# Fitting a nanobody to a Bacteroidota nucleotidyltransferase domain

A proline on a surface loop is the landmark of this site, with a helix bearing aromatic side chains to one side and charged residues around the rim. The target is a nucleotidyltransferase domain-containing protein from Bacteroidota, and the binder is a nanobody. All structures and binding outcomes here come from computation, and none has been measured.

Target sequence: MTMQIPDKVKKQIKIHDPEAQVILFGSRARGDYHTDSDWDFLILVSDHLFSKAFKYQLWDELYQLELQYDVVITGLIHAKGEWAKRKITPLYESIAKDGIEA

Starting nanobody: QVQLQESGGGLVQTGGSLRLSCKASGRTSSILAMAWSRQAPGKQREFVASITWKSGRPYYSGSVKGRFTVSRDNAKETVYLQMNDLKPEDSAVYYCAAEVIDPPGRVYVDDVYWGRGTQVTVSS

Structure prediction before any mutation:
């Protein structure tokens, strides 16, 4: 059984925060991608775990997946509470409308 | 840092049109999306429209869909809001926002920058 990139990302992120929410967005979520398109994720982590060091740890997980599978992964990492305050910011509506929870 | 400068606001009659512009300057190389919001007196700031930078996909609030068009010019680092069939309830200060990756590298920090706003007043 072959896991897809979103499933691989979700698995690695949830090792560090089982309550994290991993949301695919951008062309991969919309279906208008090409083979070299980035994999764009919004990663919403538990507020009590959120720190600069935790973000670096999660980004390192994404980097290892990039190397292993030869893809480009962009991860936007926010605490769940902080993301809720961003509803008028530029990416919020596009992710709310087009995003796919992994 | 990114600076945003809105322009194009003014006084217009009901049914009229205006075009707003928002130019981004500074460290603009990694703009992910730009948006318009507005704030009428006594109300909270509300989402109007956004556009993703790479793909150019627009998103609209229900109250402006079909009347307003957001567009961008990547070379000029500018987003536009064409406002047609304006109504008195569209009167507000209109604010531009940009979401960017800052700084570069494997650590992705997305920051949001806001402009100072431009007044739109729609008279009866």
């Amino acid at each position: 059984m072959t896991m897809q990139i979103p499933d691989k990302v979700k698995k690695q992120i949830k090792i560090h925060d089982p309550e994290a929410q991993v949301i695919l967005f951008g062309s991969r979520a919309r279906g208008d991608y090409h083979t070299d398109s980035d994999w764009d994720f919004l990663i919403l982590v538990s507020d009590h775990l959120f720190s600069k060091a935790f973000k670096y740890q999660l980004w390192d997980e994404l980097y290892q997946l990039e190397l292993q599978y030869d893809v480009v992964i962009t991860g936007l990492i926010h605490a769940k509470g902080e993301w809720a305050k961003r509803k008028i910011t530029p990416l919020y509506e596009s992710i709310a409308k087009d995003g796919i929870e992994a | 840092q990114v600076q945003l400068q809105e322009s194009g606001g003014g006084l217009v009659q009901t049914g009229g049109s205006l075009r707003l512009s928002c130019k981004a300057s500074g460290r603009t190389s990694s703009i992910l999306a730009m948006a318009w919001s507005r704030q009428a007196p006594g109300k909270q700031r509300e989402f109007v429209a956004s556009i993703t930078w790479k793909s150019g996909r627009p998103y609209y609030s229900g109250s402006v869909k079909g009347r307003f068009t957001v567009s961008r010019d990547n070379a000029k680092e500018t987003v536009y809001l064409q406002m047609n069939d304006l109504k008195p309830e569209d009167s507000a200060v209109y604010y531009c926002a940009a979401e960017v990756i800052d700084p570069p590298g494997r650590v992705y920090v997305d920051d949001v920058y806001w402009g100072r706003g431009t007044q739109v007043t729609v008279s009866s």

Numbering runs sequentially along each chain, without an antibody scheme. Mutations always belong to the binder, and each design is built on and compared with the running best.

At the start, binder Ala33, Ala35, Ala97 and Val112 surround that proline, target Pro90. Framework residues Arg45, Phe47 and Trp114 cover target Ile88, while the CDR3 loop reaches target Tyr56, Trp59 and Tyr63.

## CDR3, from the aromatic helix to the proline loop

What does p.Val107Ile + p.Tyr108Lys + p.Asp110Thr do in CDR3?

Prediction: The modelled interface improves, making this the running best. Ile107 stays against target Tyr56 and Trp59. Position 108 moves from target Trp59 to Thr74, and binder Val109 picks up the tryptophan. Thr110 keeps target Leu76 but gives up the aspartate's bonds to His78 and Arg86, so those appear dispensable. No single mutation can be credited.

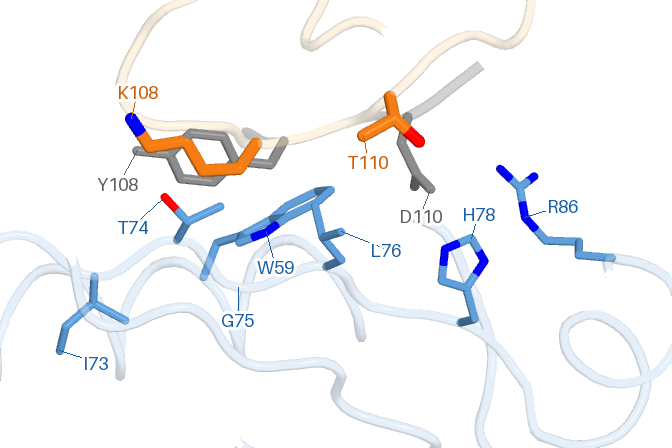
p.Tyr108Lys + p.Asp110Thr near target Trp59, Thr74, His78 and Arg86, with old side chains gray, new ones orange and target residues blue. Dashes in these pictures mark polar contacts in a single prediction; the text counts only contacts that most of the models share.

How does p.Arg106Met + p.Val112Gln, also in CDR3, fare?

Prediction: Predicted affinity decreases sharply. Met106 still meets target Tyr63. Gln112 hydrogen-bonds to target Arg86 but leaves Pro90, while binder Glu99 loses its salt bridge to Arg86 and its hydrogen bond to the Leu91 backbone. A polar side chain may be a poor substitute for valine against the proline ring.

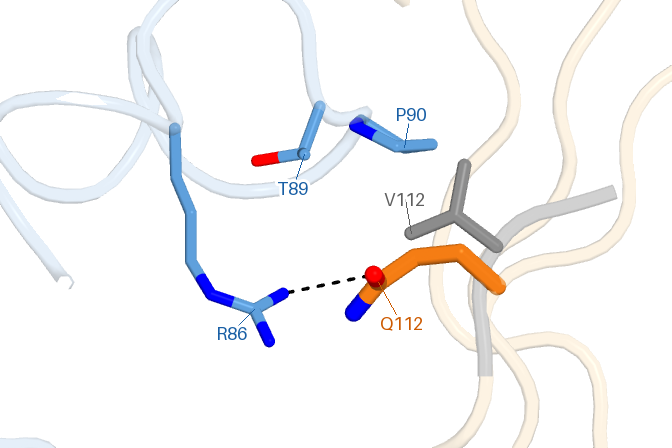
p.Val112Gln beside target Arg86, Thr89 and Pro90.

## CDR2 and the charged rim

What follows from p.Ser55Asp + p.Tyr59Lys in CDR2, with p.Lys108Val in CDR3?

Prediction: By the model, the nanobody is far less likely to bind, and it cannot be placed reliably. Binder Tyr59 had lain across target Glu93, Ser94, Lys97 and Asp98, hydrogen-bonding to the last. Lysine lacks that flat ring, a possible cause, though the other mutations may contribute.

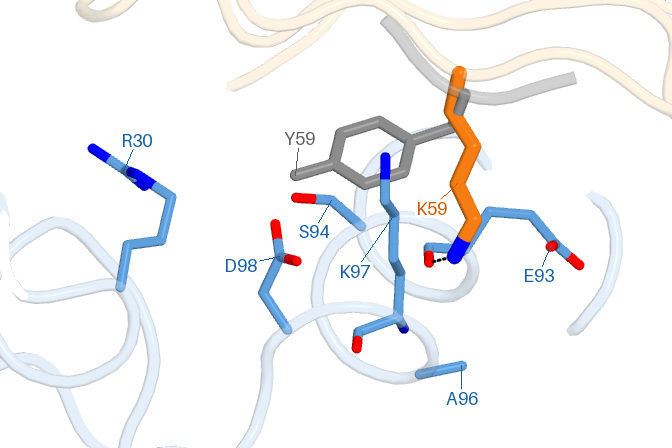
p.Tyr59Lys near target Glu93, Ser94, Lys97 and Asp98.

What about p.Tyr59Phe in CDR2, with p.Glu99Ile + p.Val112Trp in CDR3?

Prediction: Predicted binding is greatly reduced, with no dependable pose. Phenylalanine lacks the hydroxyl for target Asp98, isoleucine cannot reproduce Glu99's polar bonds, and tryptophan may crowd target Pro90. Any of these could be responsible.

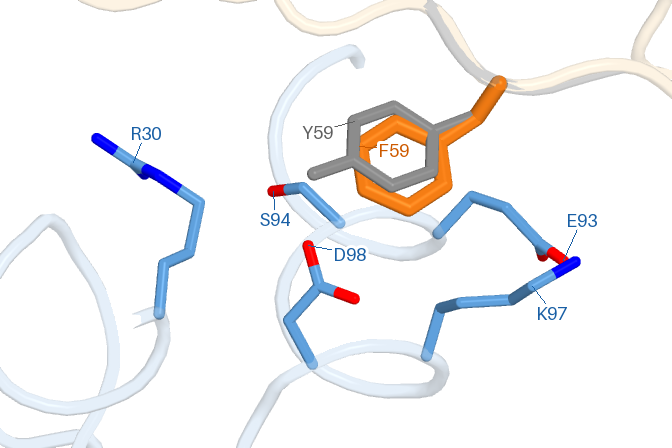
p.Tyr59Phe laid onto the earlier design's pose, near target Lys97 and Asp98.

Where does p.Ser29Phe + p.Thr52Asp, in CDR1 and CDR2, lead?

Prediction: Predicted affinity increases, and the design becomes the running best. Phe29 makes no lasting target contact, and Asp52 only grazes target Arg30, so the effect seems indirect. Binder Lys54 gains a salt bridge to target Asp38, while binder Leu32 and Glu99 reach target Thr74 and Leu76, respectively. The gain comes despite Glu99 losing its polar bonds and Ile107 leaving target Tyr56.

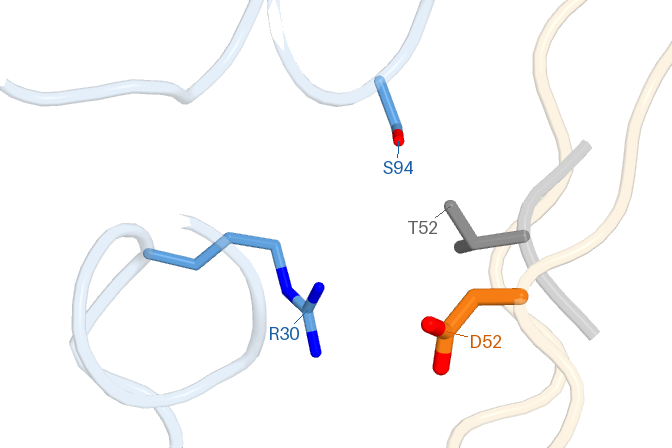
p.Thr52Asp near target Arg30 and Ser94.

## The CDR3 tip and the CDR2 edge

What happens with p.Arg106Lys + p.Ile107Leu at the tip of CDR3?

Prediction: The modelled interface deteriorates severely. Lys106 keeps target Tyr63, and Leu107 keeps Trp59 while trading Asp60 for Tyr63. Binder Thr110 loses a hydrogen bond to the target Gly75 backbone. These modest shifts do not explain so large a drop.

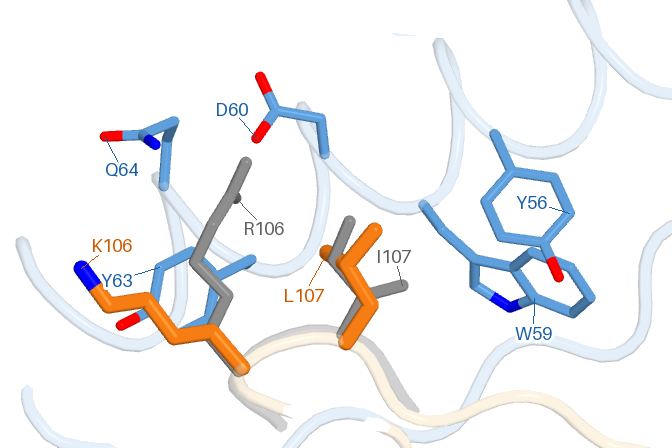
p.Arg106Lys + p.Ile107Leu beside target Trp59, Asp60 and Tyr63.

How does p.Ser55Asp + p.Arg57Ile in CDR2, with p.Val109Pro in CDR3, compare?

Prediction: Predicted binding is improved, and these mutations join the running best. Binder Asp55 and Asp52 both form salt bridges with target Arg30, and Ile57 removes a positive charge from beside it. This charge matching plausibly outweighs losing Arg57's bridge to target Asp98 and placing Asp55 near target Asp32. Pro109 retains target Tyr56 and Trp59 and may stiffen the loop. Binder Ile107 regains Tyr56, while Thr110 loosens from target Gly75 and Leu76.

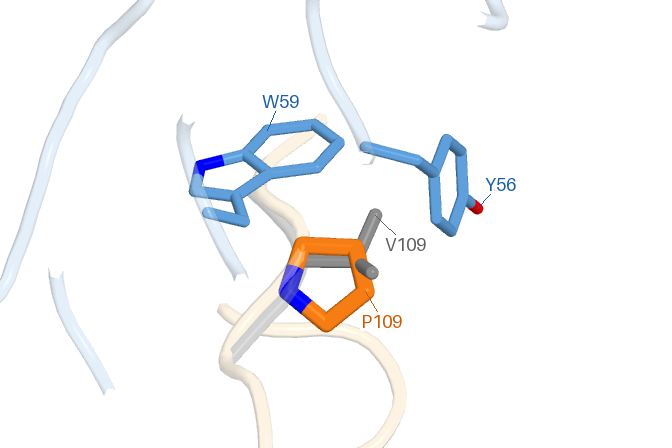
p.Val109Pro against target Tyr56 and Trp59.

## Around the leucines and the central strands

What comes of p.Met34Ile + p.Tyr59Lys + p.Glu99Tyr, spanning all three CDRs?

Prediction: Binding becomes much less likely in the model, which finds no convincing placement. Met34 had only brushed target Pro90, but Glu99 had touched Leu76, Pro90 and Leu91 and was again bonded to the Leu91 backbone. Tyrosine may not fit there, and lysine once more removes the ring at binder position 59.

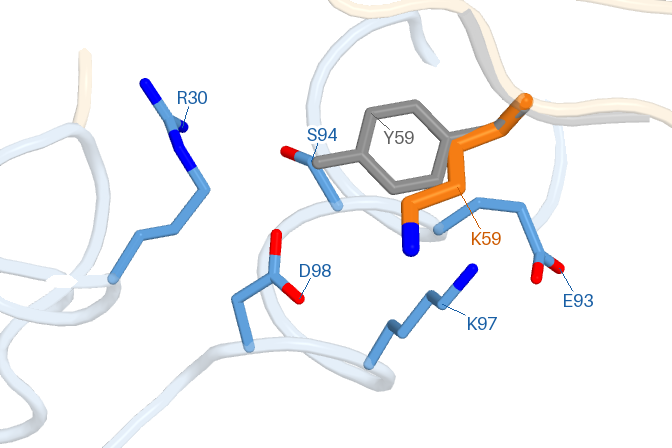
p.Tyr59Lys laid onto the earlier design's pose, near target Glu93, Lys97 and Asp98.

What does p.Leu32Arg in CDR1, with p.Ile101Met + p.Lys108Thr in CDR3, bring?

Prediction: Predicted affinity falls steeply. Arg32 gains a salt bridge to target Asp40 but leaves Thr74, which position 101 skims before and after. Lys108 had by now been pairing with target Glu66 and bonding to the Ile73 backbone; the shorter, neutral threonine does neither. Binder Arg106 also loses target Tyr63. The new bridge seemingly cannot compensate.

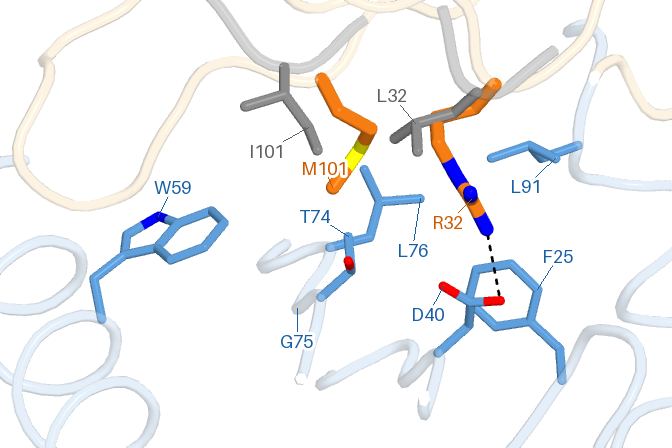
p.Leu32Arg + p.Ile101Met near target Asp40, Thr74 and Leu91.

What is the effect of p.Lys54Glu in CDR2, with p.Arg106Ser + p.Thr110Gly in CDR3?

Prediction: The modelled interface deteriorates badly, leaving the pose uncertain. Lys54 had bridged target Asp38 and Asp40, which would be expected to repel a glutamate. Serine also removes the long side chain lying on target Tyr63, and glycine may loosen CDR3.

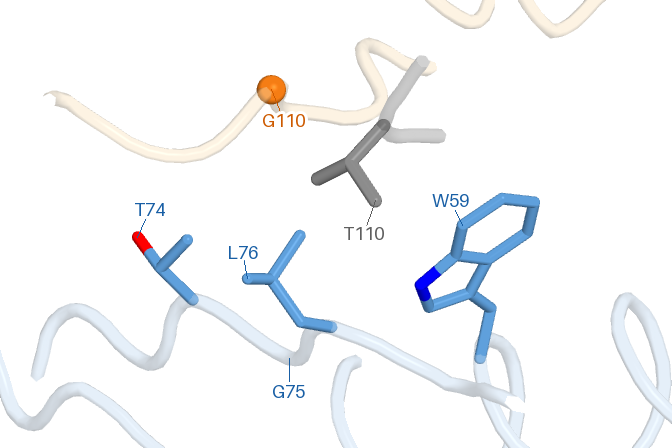
p.Thr110Gly near target Trp59, Thr74, Gly75 and Leu76.

## The cradle for target Pro90 and its flanks

How does the model treat p.Ala33Arg + p.Ser50Thr + p.Ala98Val, one mutation in each CDR?

Prediction: Predicted binding is much reduced, and no trustworthy complex emerges. Ala33 had rested on target Pro90 and Leu91, with Ser50 and Ala98 at the proline's fringe. All three replacements are larger, so crowding is a reasonable inference.

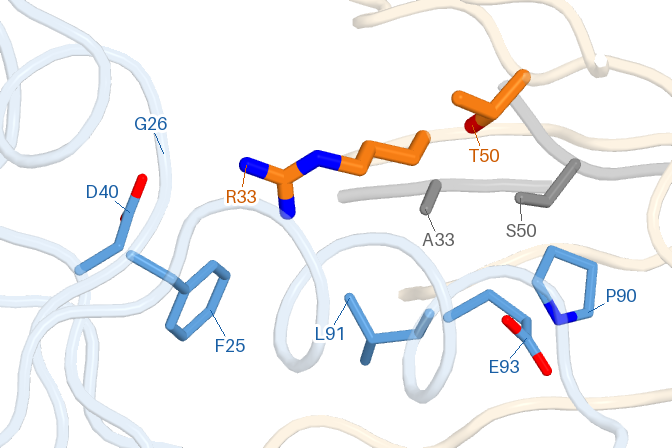
p.Ala33Arg + p.Ser50Thr around target Pro90, Leu91 and Glu93.

And p.Leu32Met + p.Tyr59His + p.Arg106Lys, again across the CDRs?

Prediction: The model rates binding far less likely. His59 preserves the tyrosine's contacts, including the bond to target Asp98, but the pose shifts. Met32 trades target Thr74 for Leu76, and Lys106 leaves Tyr63 for a backbone hydrogen bond with Gly75. Binder Lys108 loses target Glu66, and Ile107 loses Tyr56, suggesting that CDR3 is less well seated.

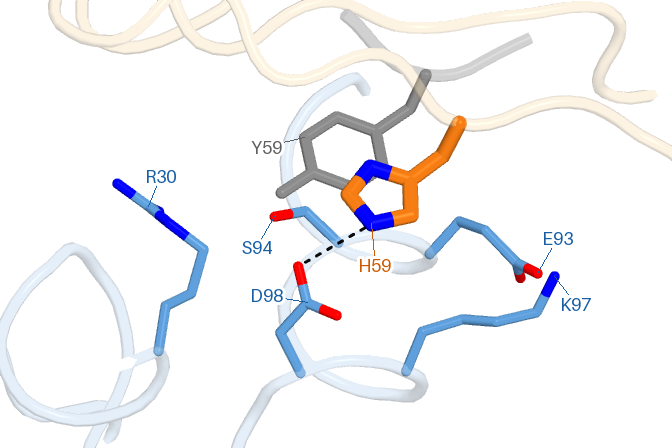
p.Tyr59His beside target Glu93, Ser94, Lys97 and Asp98.

What results from p.Ser50Gly in CDR2, with p.Arg106Phe + p.Val112Ser in CDR3?

Prediction: Predicted affinity decreases greatly, with no reliable docking. Serine removes valine's nonpolar cover from target Thr89 and Pro90, and phenylalanine replaces the flexible, charged side chain at Tyr63. Their effects cannot be separated from the glycine's.

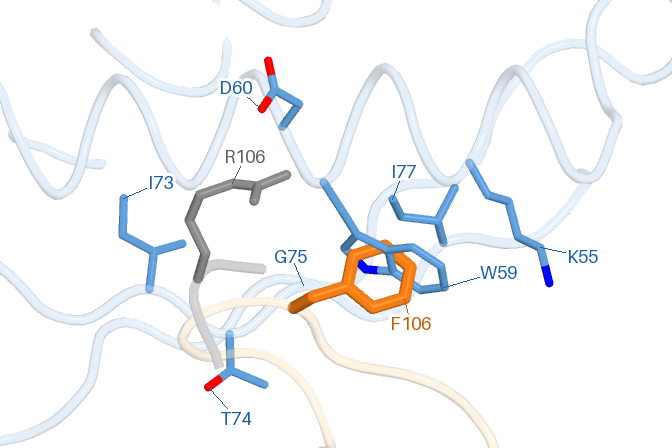
p.Arg106Phe laid onto the earlier design's pose, near target Trp59 and Asp60.

## CDR3 across target Trp59 and Leu76

What does p.Ser50Asn + p.Thr110Tyr, in CDR2 and CDR3, change?

Prediction: The modelled interface deteriorates substantially. Both residues, previously only lightly engaged, gain contacts: Asn50 hydrogen-bonds to target Tyr56, and Tyr110 lies against Trp59 and Leu76. However, the pose moves, and binder Leu32, Glu99 and Pro109 lose target Thr74, Leu76 and Tyr56, respectively. The added bulk may displace a closer fit.

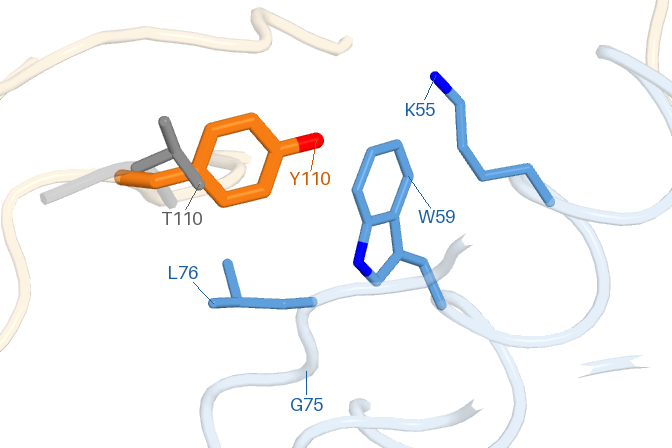
p.Thr110Tyr near target Trp59 and Leu76, with the old binder laid onto the new pose.

How does p.Glu99His + p.Lys108Thr + p.Thr110Glu in CDR3 turn out?

Prediction: Predicted binding is reduced. Glu110 gains a salt bridge to target Lys55 and a hydrogen bond to His78. But His99 loses target Leu76 and the Leu91 backbone bond, while Thr108 exchanges the Glu66 and Ile73 bonds for contact with Trp59. The losses appear to weigh more.

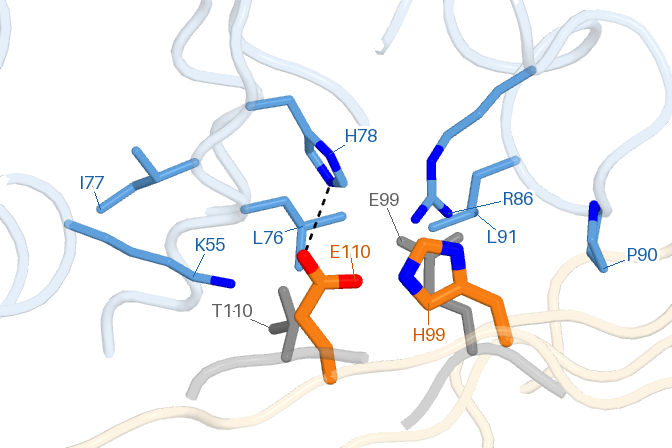
p.Glu99His + p.Thr110Glu among target Lys55, Leu76, His78 and Leu91.

What about p.Ser50Thr + p.Tyr59Met in CDR2, with p.Glu99His in CDR3?

Prediction: The nanobody is much less likely to bind, by the model, and its position is unresolved. Methionine offers neither a ring nor a hydroxyl to the target helix carrying Asp98. His99 still allowed a pose in the previous design, which casts some suspicion on the CDR2 pair.

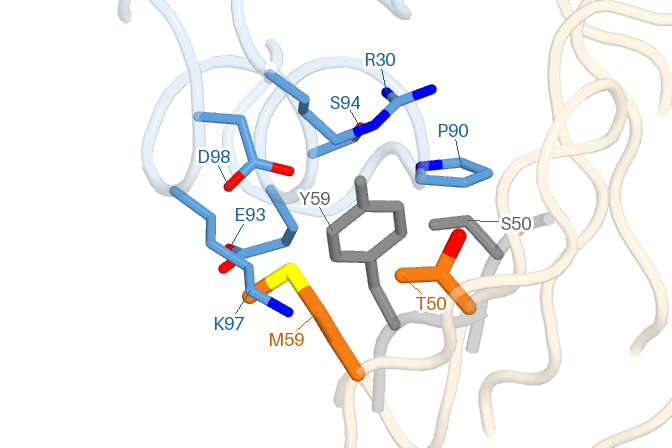
p.Ser50Thr + p.Tyr59Met near target Pro90, Glu93 and Asp98.

Where does p.Ile107Leu + p.Pro109Val + p.Thr110Asp leave CDR3?

Prediction: Predicted affinity drops heavily. Leu107 keeps both aromatic partners, but Val109 loses target Tyr56. Asp110 recovers its bonds to target His78 and Arg86, while binder Leu32 and Glu99 lose target Thr74 and Leu76, respectively. Once again, added polar bonds do not seem to repay lost packing.

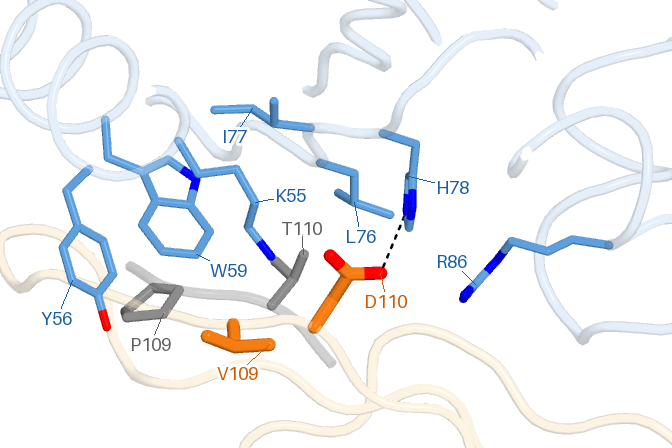
p.Pro109Val + p.Thr110Asp near target Tyr56, Trp59, His78 and Arg86.

What follows from p.Asp55Leu in CDR2, with p.Arg106Leu + p.Val112Leu in CDR3?

Prediction: Predicted binding is strongly reduced, without a credible pose. Leucine at position 55 cannot form the salt bridge to target Arg30. The other leucines alter the side chains facing target Tyr63 and Pro90, so the cause remains open.

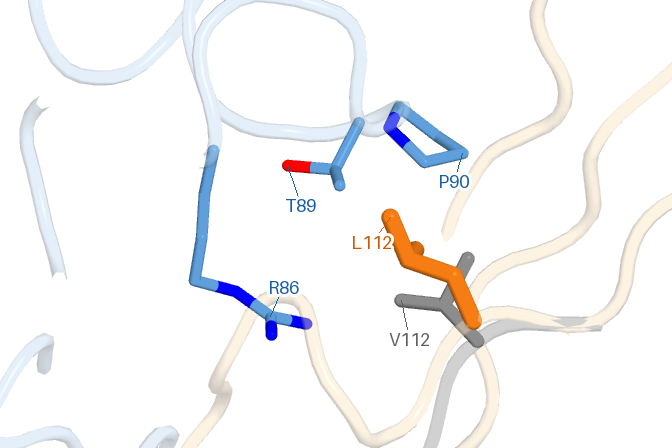
p.Val112Leu laid onto the earlier design's pose, near target Arg86, Thr89 and Pro90.

## What this target wants

The best design carries p.Ser29Phe + p.Thr52Asp + p.Ser55Asp + p.Arg57Ile + p.Val107Ile + p.Tyr108Lys + p.Val109Pro + p.Asp110Thr. Its predicted binding is greatly improved over the start, and its modelled interface is confident.

Best sequence: QVQLQESGGGLVQTGGSLRLSCKASGRTFSILAMAWSRQAPGKQREFVASIDWKDGIPYYSGSVKGRFTVSRDNAKETVYLQMNDLKPEDSAVYYCAAEVIDPPGRIKPTDVYWGRGTQVTVSS

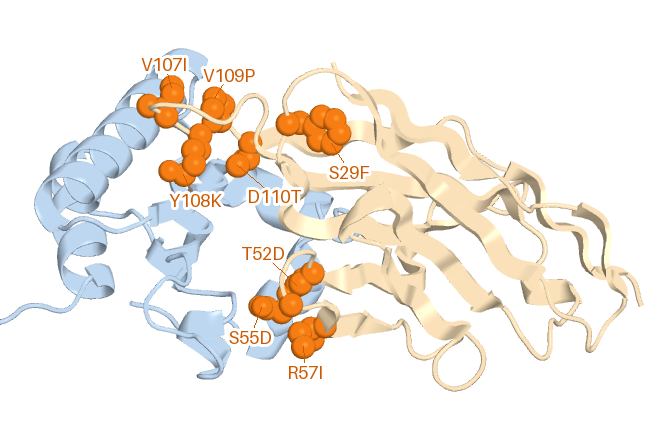
The whole final complex, with the target pale blue, the binder pale orange and side chains that differ from the start as orange spheres.

Because mutations come in groups, these preferences are inferences. The predictions favor a compact, nonpolar cradle for target Pro90, formed by binder Ala33, Ala35, Ala97 and Val112, with the framework covering target Ile88. Beside it, they favor Leu32 on target Thr74 and Leu91, and Glu99 bonding to the Leu91 backbone.

Along the aromatic helix, they favor hydrophobic Ile107 and Pro109 against target Tyr56 and Trp59, and Arg106 on Tyr63. At the rim, they favor matched charges: Asp52 and Asp55 for target Arg30, Lys54 for target Asp38 and Asp40, and Lys108 for target Glu66. Binder Tyr59 supplies a ring and a hydroxyl to the helix carrying target Asp98.

The predictions disfavor bulk around target Pro90, a positive charge at binder position 57, and acidic or large side chains in place of Thr110. Every design replacing binder Tyr59, Glu99, Arg106 or Val112 fares worse in the model, even when new hydrogen bonds or salt bridges appear.